Engineer: The target is UPF0250 protein Bphy_0213 from Paraburkholderia phymatum, and the binder is an antibody Fv.

Target sequence: MSPVNESLIDFPCDFPIKVMGKSHPDFQTTIVEVIRQFDGGFDAERVEVRPSSGGNYTGLTVTVRALNREHLDDIYRALTGHPMVKVVL

Starting design: VH: QVQLVQSGAEVKKPGSSVKVSCKASGGSSSNLRISWVRQAPGQGLEYLGYIVITFDIARYNQKFKGRVTITADKSTSTAYMELSSLRSEDTAVYYCARWFYDYYTGKYKNYWGQGTMVTVSS VL: DVVMTQSPLSLPVTLGQPASISCRSSQSLLFSDGNNYLYWFQQRPGQSPRRLIYKASNRDSGVPDRFSGSGSGTDFTLKISRVEAEDVGVYYCMQIYQYPLTFGQGTKLEIK

Folding the sequences together gives this model.
């Protein structure tokens, strides 16, 4: 089976990004500020919060408007490199 | 108060380069995205590109790829736009602009520098 | 690139009267979230641009309520219900739907 060209993704698109980090009162606000540097007009209501059963970790699903693949990759790089972030999916 | 202060006007010869600075002050340091836009005399606005200073990520309008370079100094919150191989049609006012979320109003704000006139003449 | 076309390019208006500026895009700016990714800017004589409207219809902070934006898809309108002397300047639409970001040519509003 031949490789398929990744340009099959139609941009701009809504893209849900899962972000996990150690629970902190500023975690969600901090992640939203990162997103807003890349997704102008990001609405904080596009965030879903999922605390862990033990309360030690917080999961967020942030749905961004990705304008192209490079833009989406930049958002992932910024999130992955952030000190409060443990996992980005 | 959010403020963007640009470097002064420049007169350049064709074939040379110009580098314009844009220092951001006030507001949150976590909101350091700077966009660059130019306006030729009597003409409309044209987008050049942007930098996210915090993450040192710069992206360009492909029309200017190879001639424009956008950089930043994170420690001074200063962005730079350099345009090389200047031609007379590059004569314009060059603006930096900042996209900023204002927690007081709950809305995004857009701030502009005062503009830098670059004149390219022989 | 998305081409943004404004009309009229020159708009003389009597003080106290309404003004209307049209902006058309070469493709739809309506995104799956229901928002239209279009901004309106004002540039007063000798000044830097200032955003008035974001996402087609939302006024920025500090923008008088006589300014309103409307439209969807490819056709957008900026209206000033009663023009004041301070409204003189050039008005631009800009799309932020896709890169590169592009502006309309501008509409020069003057008091006649």

Where is the site?

Analyst: It spans helical stretches around Gln37 and Asp74, strand residues including Asp14 and Arg65, and neighbouring loops. Target residues go unprefixed, while H: and L: mark the binder's heavy and light chains, each numbered sequentially. Every structure and binding change here is a computational prediction, not an observation.

Engineer: The first mutant combines L:Gln98Glu and L:Tyr99Arg in CDR-L3. The glutamine has no stable target contact, while the tyrosine rests against Leu67 and His71. Would this be a step backward?

Analyst: No, a predicted step forward, and it becomes the current lead. L:Glu98 still makes no lasting contact, and L:Arg99 keeps the tyrosine's partners, so the contacts alone don't explain the gain.

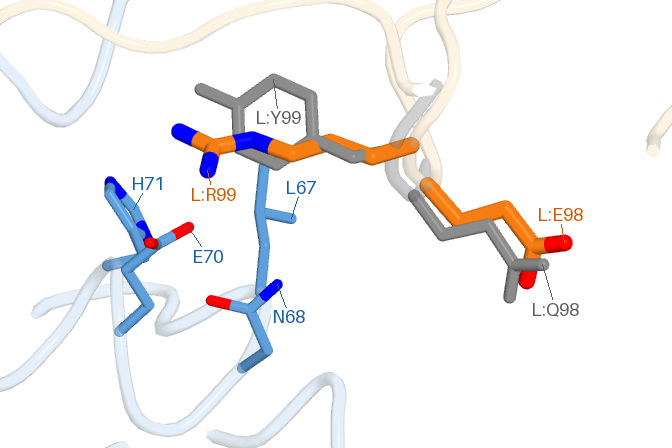
L:Tyr99Arg and L:Gln98Glu near Leu67, Glu70 and His71, with old side chains gray, new ones orange and target residues blue. Each close-up shows one of several predicted models, with close polar atoms joined by dashes; a bond that most other predictions lack is treated as absent in the text.

Engineer: L:Arg99Tyr alone puts tyrosine back where the arginine meets Leu67 and His71. Is that likely to make the binder stickier?

Analyst: No, it is predicted to be far less sticky. Tyrosine touches the same residues, though H:Tyr108 loses its hold on Arg36. This isolates L:Arg99 as valuable, perhaps because its charge suits nearby Glu70, although no salt bridge appears.

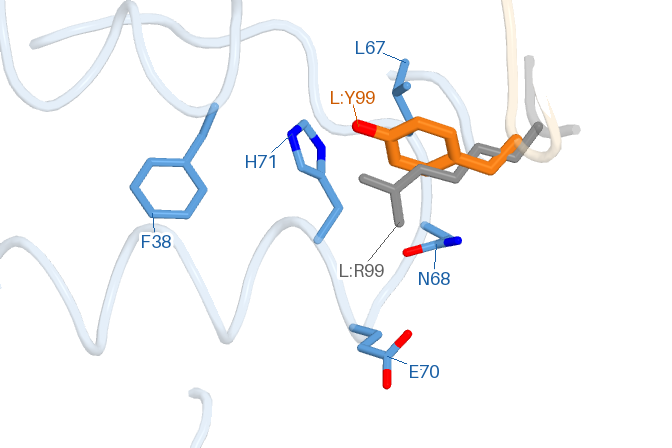
L:Arg99Tyr near Leu67, Glu70 and His71.

Engineer: In CDR-H3, H:Tyr108 lies against Arg36 and Gly41 and hydrogen-bonds to Arg36 and the Phe42 backbone. Is H:Tyr108Phe a neutral change?

Analyst: Yes, neutral in the model, and it isn't kept. Phenylalanine retains the packing without the hydrogen bonds, suggesting that the hydroxyl adds little.

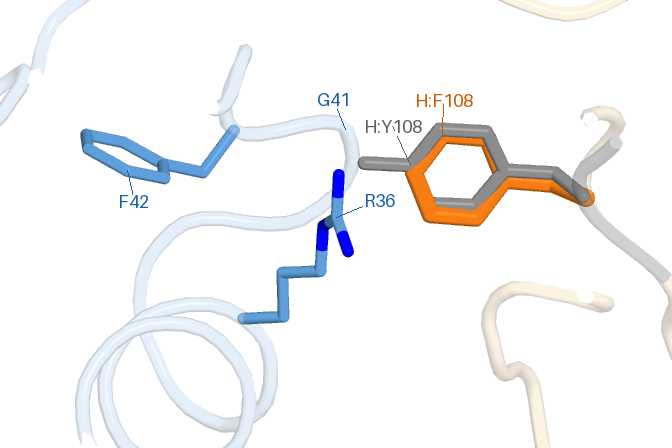
H:Tyr108Phe with Arg36, Gly41 and Phe42.

Engineer: H:Leu32 in CDR-H1 only grazes Gln37, and H:Asn110 in CDR-H3 has no regular target partner. How would you describe the impact of H:Leu32Asn with H:Asn110Ser?

Analyst: Negligible, by prediction, so the current lead stays. The new asparagine also just brushes Gln37 and the serine engages nothing, which fits positions peripheral to the interface.

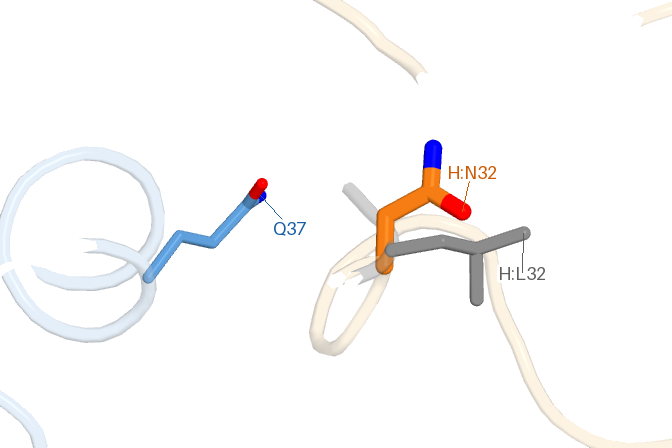
H:Leu32Asn beside Gln37.

Engineer: H:Phe55 in CDR-H2 sits against Val34, Phe38 and Ala78, while L:Phe31 in CDR-L1 covers Pro12, Cys13, Asp14 and Arg65. Is the mutant with H:Phe55Tyr and L:Phe31Arg a weaker or stronger partner?

Analyst: Far weaker, the model suggests, and it cannot place the binder reliably. A hydroxyl may be unwelcome in the hydrophobic patch, or the arginine may be repelled by Arg65, but the effects can't be separated.

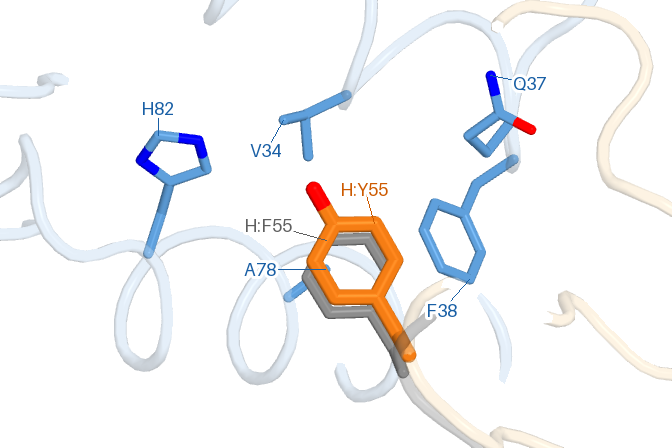
H:Phe55Tyr among Val34, Phe38 and Ala78.

Engineer: H:Trp99 in CDR-H3 makes no consistent target contact. Would H:Trp99Tyr be a step backward?

Analyst: No, a computed step forward, giving a new current lead. The tyrosine hydrogen-bonds to the Arg36 backbone and touches Gly40, while H:Asn31 gains a backbone hydrogen bond to Gln37 and H:Tyr103 meets Glu33. The smaller ring may help the loops settle against the target.

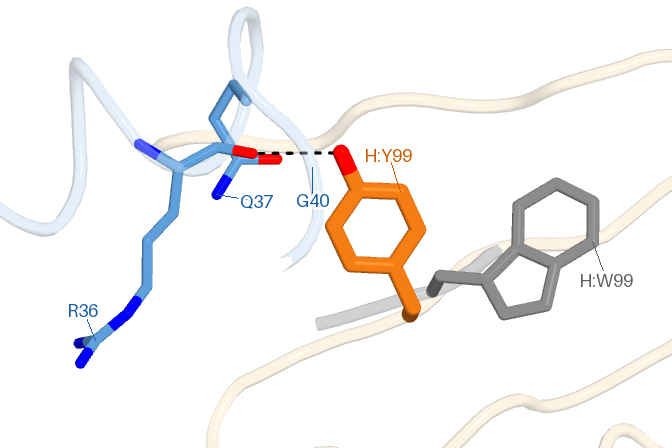
H:Trp99Tyr with Arg36, Gln37 and Gly40.

Engineer: H:Tyr99Leu replaces that tyrosine at Arg36 and Gly40, and H:Arg33Leu replaces a CDR-H1 residue hydrogen-bonded to Gln37. Is the pair likely to make the binder stickier?

Analyst: No, it is expected to be much less sticky, and no trustworthy arrangement emerges. Leucine side chains cannot hydrogen-bond, a plausible cause, though either replacement could be responsible.

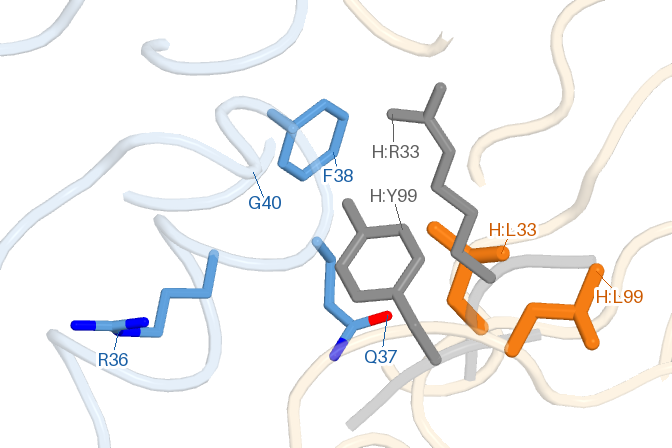
H:Arg33Leu and H:Tyr99Leu near Arg36, Gln37 and Gly40.

Engineer: H:Tyr103 in CDR-H3 hydrogen-bonds to Glu33 and Arg36, and H:Leu32 skims Gln37. Is H:Tyr103Arg with H:Leu32Asn neutral for binding?

Analyst: Yes, neutral as modelled, and neither is kept. H:Asn32 still skims Gln37, and H:Arg103 only brushes Thr29. The tyrosine's bonds may be dispensable, or new CDR-H2 contacts with Arg77 may compensate.

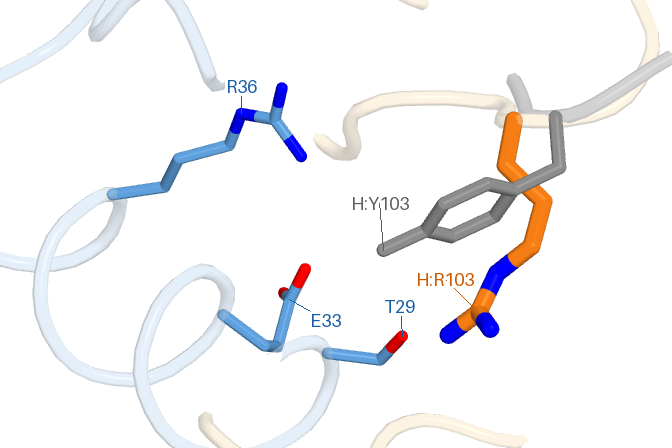
H:Tyr103Arg with Thr29, Glu33 and Arg36.

Engineer: H:Tyr101 in CDR-H3 leans on Arg36, and L:Phe31 covers Pro12 through Asp14 and Arg65. What is the impact of H:Tyr101Asp with L:Phe31Gln?

Analyst: Strongly negative, the prediction says, with the binder's placement left uncertain. Both replacements trade a broad aromatic surface for a smaller polar group, so lost packing is a likely cause, but their shares are unknown.

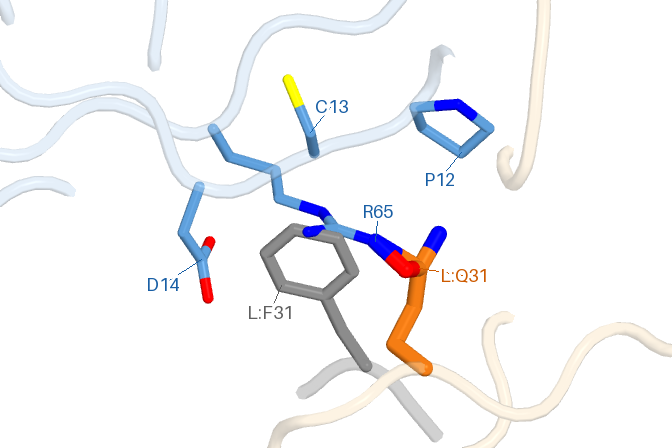
L:Phe31Gln with Pro12, Cys13, Asp14 and Arg65.

Engineer: L:Tyr37 in CDR-L1 lies against Arg65. Is the L:Tyr37Asp mutant a weaker or stronger partner?

Analyst: Much weaker, it appears from the model, even though the aspartate forms a salt bridge with Arg65. Charged groups pay to shed water, and this pairing probably cannot cover both that cost and the lost ring.

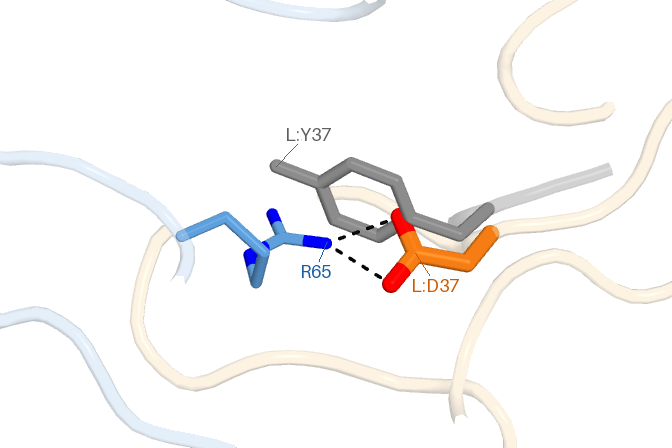
L:Tyr37Asp beside Arg65.

Engineer: H:Arg59 in CDR-H2 forms salt bridges with Glu70 and Asp74, but sits near the like charge of Arg77. Would H:Arg59Asn be a step backward?

Analyst: Yes, predicted binding worsens. Asparagine hardly reaches either acid, so the salt bridges seem to outweigh any repulsion from Arg77.

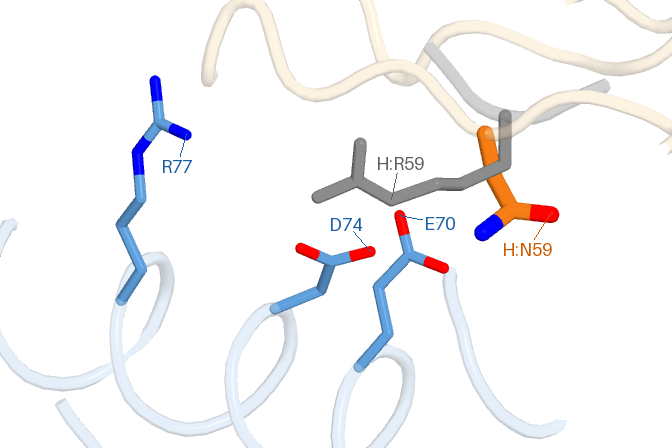
H:Arg59Asn with Glu70, Asp74 and Arg77.

Engineer: H:Phe55 contacts Val34, Phe38 and Ala78, and L:Tyr97 in CDR-L3 touches Pro12 and bonds through its backbone to Arg65. Are H:Phe55Met and L:Tyr97Trp together likely to make the binder stickier?

Analyst: No, far less sticky by computation. Both new residues keep the old partners, so those contacts don't explain the drop, though H:Asn31 loses Glu33 and Gln37. Exact shape may matter at either replaced position.

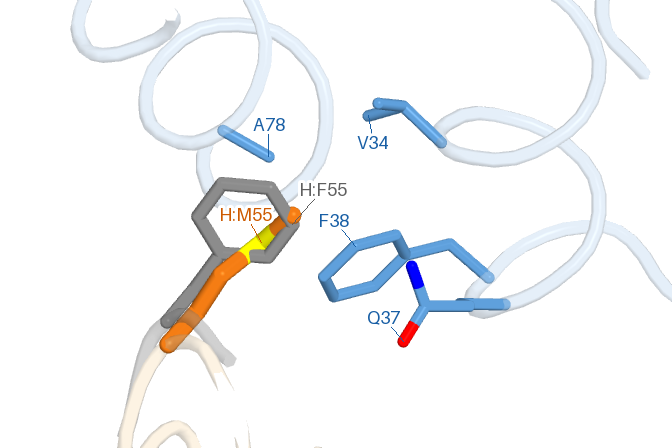
H:Phe55Met among Val34, Phe38 and Ala78.

Engineer: H:Asn31 in CDR-H1 contacts Glu33 and Gln37, and H:Tyr103 bonds to Glu33 and Arg36. Is H:Asn31Tyr with H:Tyr103Ser a neutral change?

Analyst: Yes, predicted neutral, so the current lead stands. H:Tyr31 adds Val34 and a hydrogen bond to His82, while H:Ser103 loses touch with the target. A gain and a loss might cancel, or both might be small.

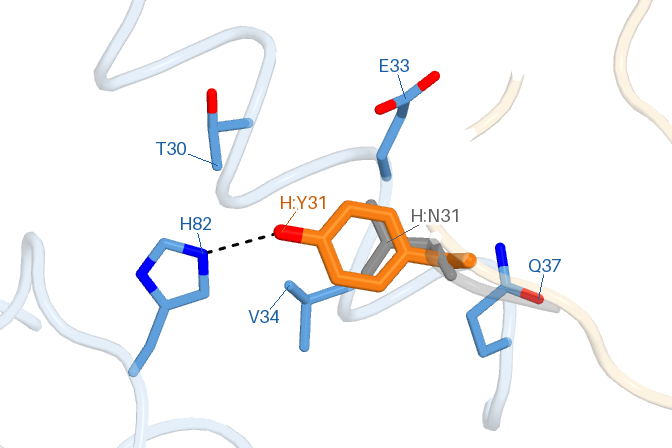
H:Asn31Tyr with Glu33, Val34, Gln37 and His82.

Engineer: H:Asn110 has no settled contact, and L:Ile96 in CDR-L3 hydrogen-bonds through its backbone to Arg65. How would you describe the impact of H:Asn110Ser with L:Ile96Glu?

Analyst: Positive, according to the model, and both join the current lead. The serine stays unengaged, and the glutamate keeps the backbone bond. Its charge may complement Arg65, though no salt bridge is seen. H:Asn110Ser was earlier part of a neutral pair, which points toward the glutamate without isolating it.

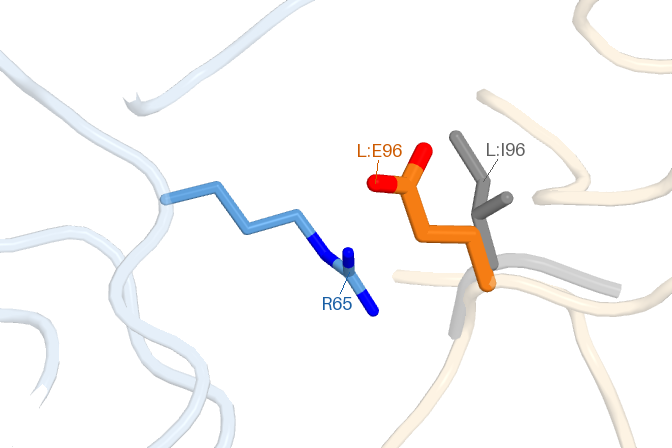
L:Ile96Glu beside Arg65.

Engineer: H:Ser30 in CDR-H1 makes a backbone hydrogen bond to Gln37, and L:Arg99 touches Leu67 and His71. Does H:Ser30Thr with L:Arg99Tyr make a weaker or stronger partner?

Analyst: Weaker, as computed. Threonine preserves the bond, while tyrosine retains Leu67 but not His71. Given the earlier reversion, losing the arginine is the likelier cause.

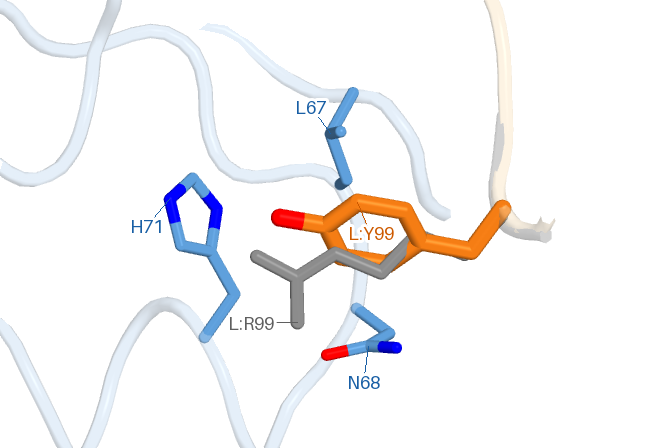
L:Arg99Tyr with Leu67, Asn68 and His71.

Engineer: H:Asn31 now rests against Gln37. Would H:Asn31Tyr alone be a step backward?

Analyst: No, the prediction is more like standing still, and it isn't kept. Tyrosine adds Thr30, Glu33, Val34 and a hydrogen bond to His82, but its neighbours H:Ser30 and H:Leu32 lose backbone bonds to Gln37. A wider footprint need not help.

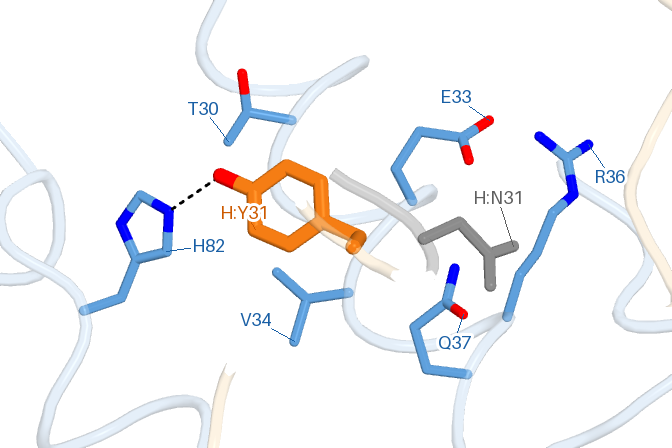
H:Asn31Tyr with Thr30, Glu33, Val34, Gln37 and His82.

Engineer: H:Val52 in CDR-H2 nestles against Gln37 and Phe38, and L:Arg99 against Leu67 and His71. Is H:Val52Ile with L:Arg99Tyr likely to make the binder stickier?

Analyst: No, less sticky in the model. Isoleucine keeps the valine's partners, while tyrosine touches Leu67 and Asn68. The arginine's loss could account for this, leaving isoleucine's effect unclear.

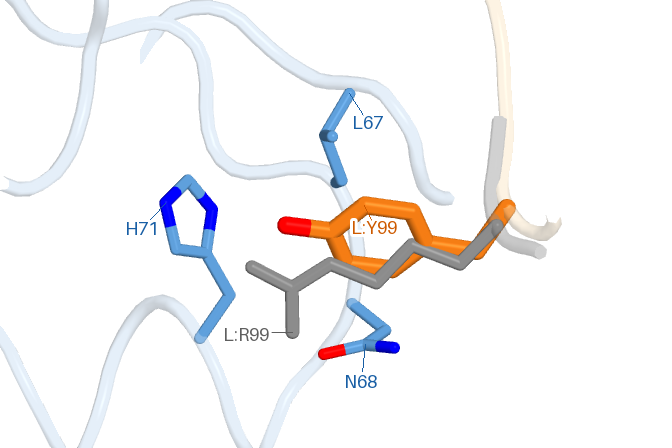
L:Arg99Tyr near Leu67, Asn68 and His71.

Engineer: H:Ser30 bonds to Gln37, and H:Tyr103 to Glu33 and Arg36. Is H:Ser30Thr with H:Tyr103Pro neutral?

Analyst: No, it is predicted to be slightly detrimental. Neither new residue holds a target contact. Other mutants tolerate losing H:Tyr103, so proline's backbone constraint may be the difference, though threonine could contribute.

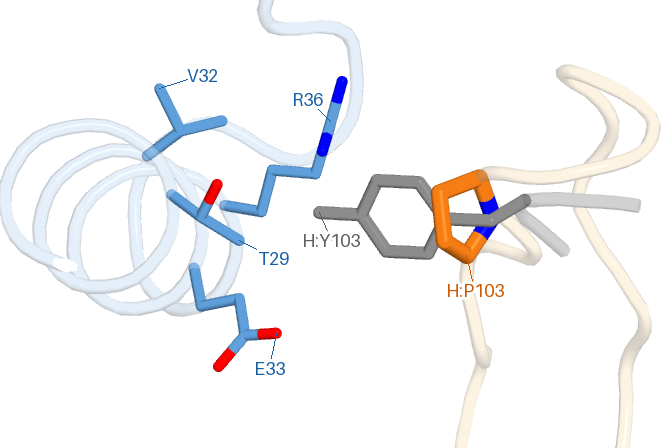
H:Tyr103Pro with Thr29, Val32, Glu33 and Arg36.

Engineer: H:Val52Met replaces the valine at Gln37 and Phe38, and L:Arg99Tyr the arginine at Leu67 and His71. What is their combined impact?

Analyst: Strongly negative, by prediction. Both positions keep their partners, but H:Phe55 loses Phe38. The longer methionine may crowd that patch, although L:Arg99Tyr alone is already very costly in an earlier lead.

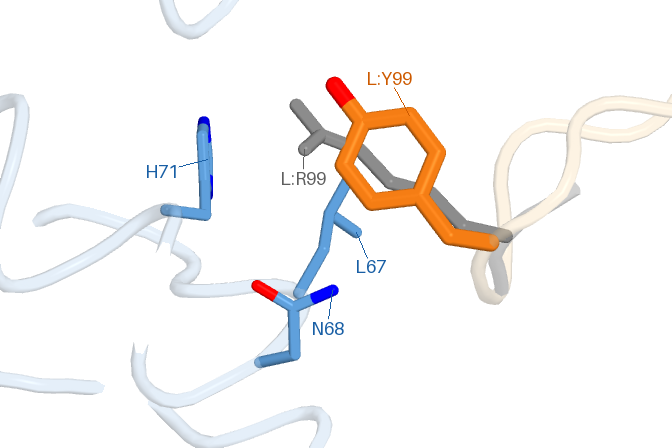
L:Arg99Tyr beside Leu67, Asn68 and His71.

Engineer: Which design comes out best overall?

Analyst: The one carrying H:Trp99Tyr, H:Asn110Ser, L:Ile96Glu, L:Gln98Glu and L:Tyr99Arg. It is predicted to bind far better than the starting design, with a confidently modelled interface.

Final design: VH: QVQLVQSGAEVKKPGSSVKVSCKASGGSSSNLRISWVRQAPGQGLEYLGYIVITFDIARYNQKFKGRVTITADKSTSTAYMELSSLRSEDTAVYYCARYFYDYYTGKYKSYWGQGTMVTVSS VL: DVVMTQSPLSLPVTLGQPASISCRSSQSLLFSDGNNYLYWFQQRPGQSPRRLIYKASNRDSGVPDRFSGSGSGTDFTLKISRVEAEDVGVYYCMQEYERPLTFGQGTKLEIK

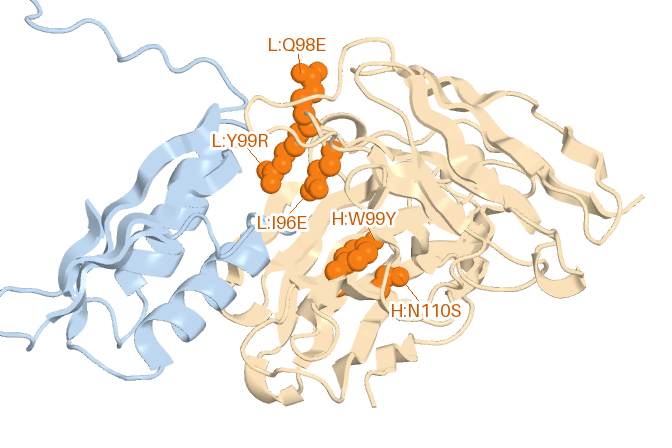
The whole final complex, with the target pale blue, the binder pale orange and side chains that differ from the start as orange spheres.

Engineer: So what does this target want from a binder?

Analyst: The clearest predictions favor arginine at H:59 for Glu70 and Asp74, arginine over tyrosine at L:99 by Leu67 and His71, tyrosine over tryptophan at H:99 by the Arg36 backbone, and tyrosine at L:37 against Arg65.

With less certainty, because the replacements come in pairs, they favor H:Phe55 and a compact H:Val52 on the hydrophobic patch around Phe38, the rings of L:Phe31 and L:Tyr97 at Pro12, H:Tyr101 against Arg36, H:Arg33 bonding to Gln37, and an acidic L:Glu96 near Arg65. There is more freedom at H:31, H:32 and H:103, perhaps excepting proline at the last, and H:108 can do without its hydroxyl.

The predictions argue against giving up the interface arginines, trading the rings around Arg65 for polar or charged groups even when a salt bridge results, and assuming that extra contacts make a better binder.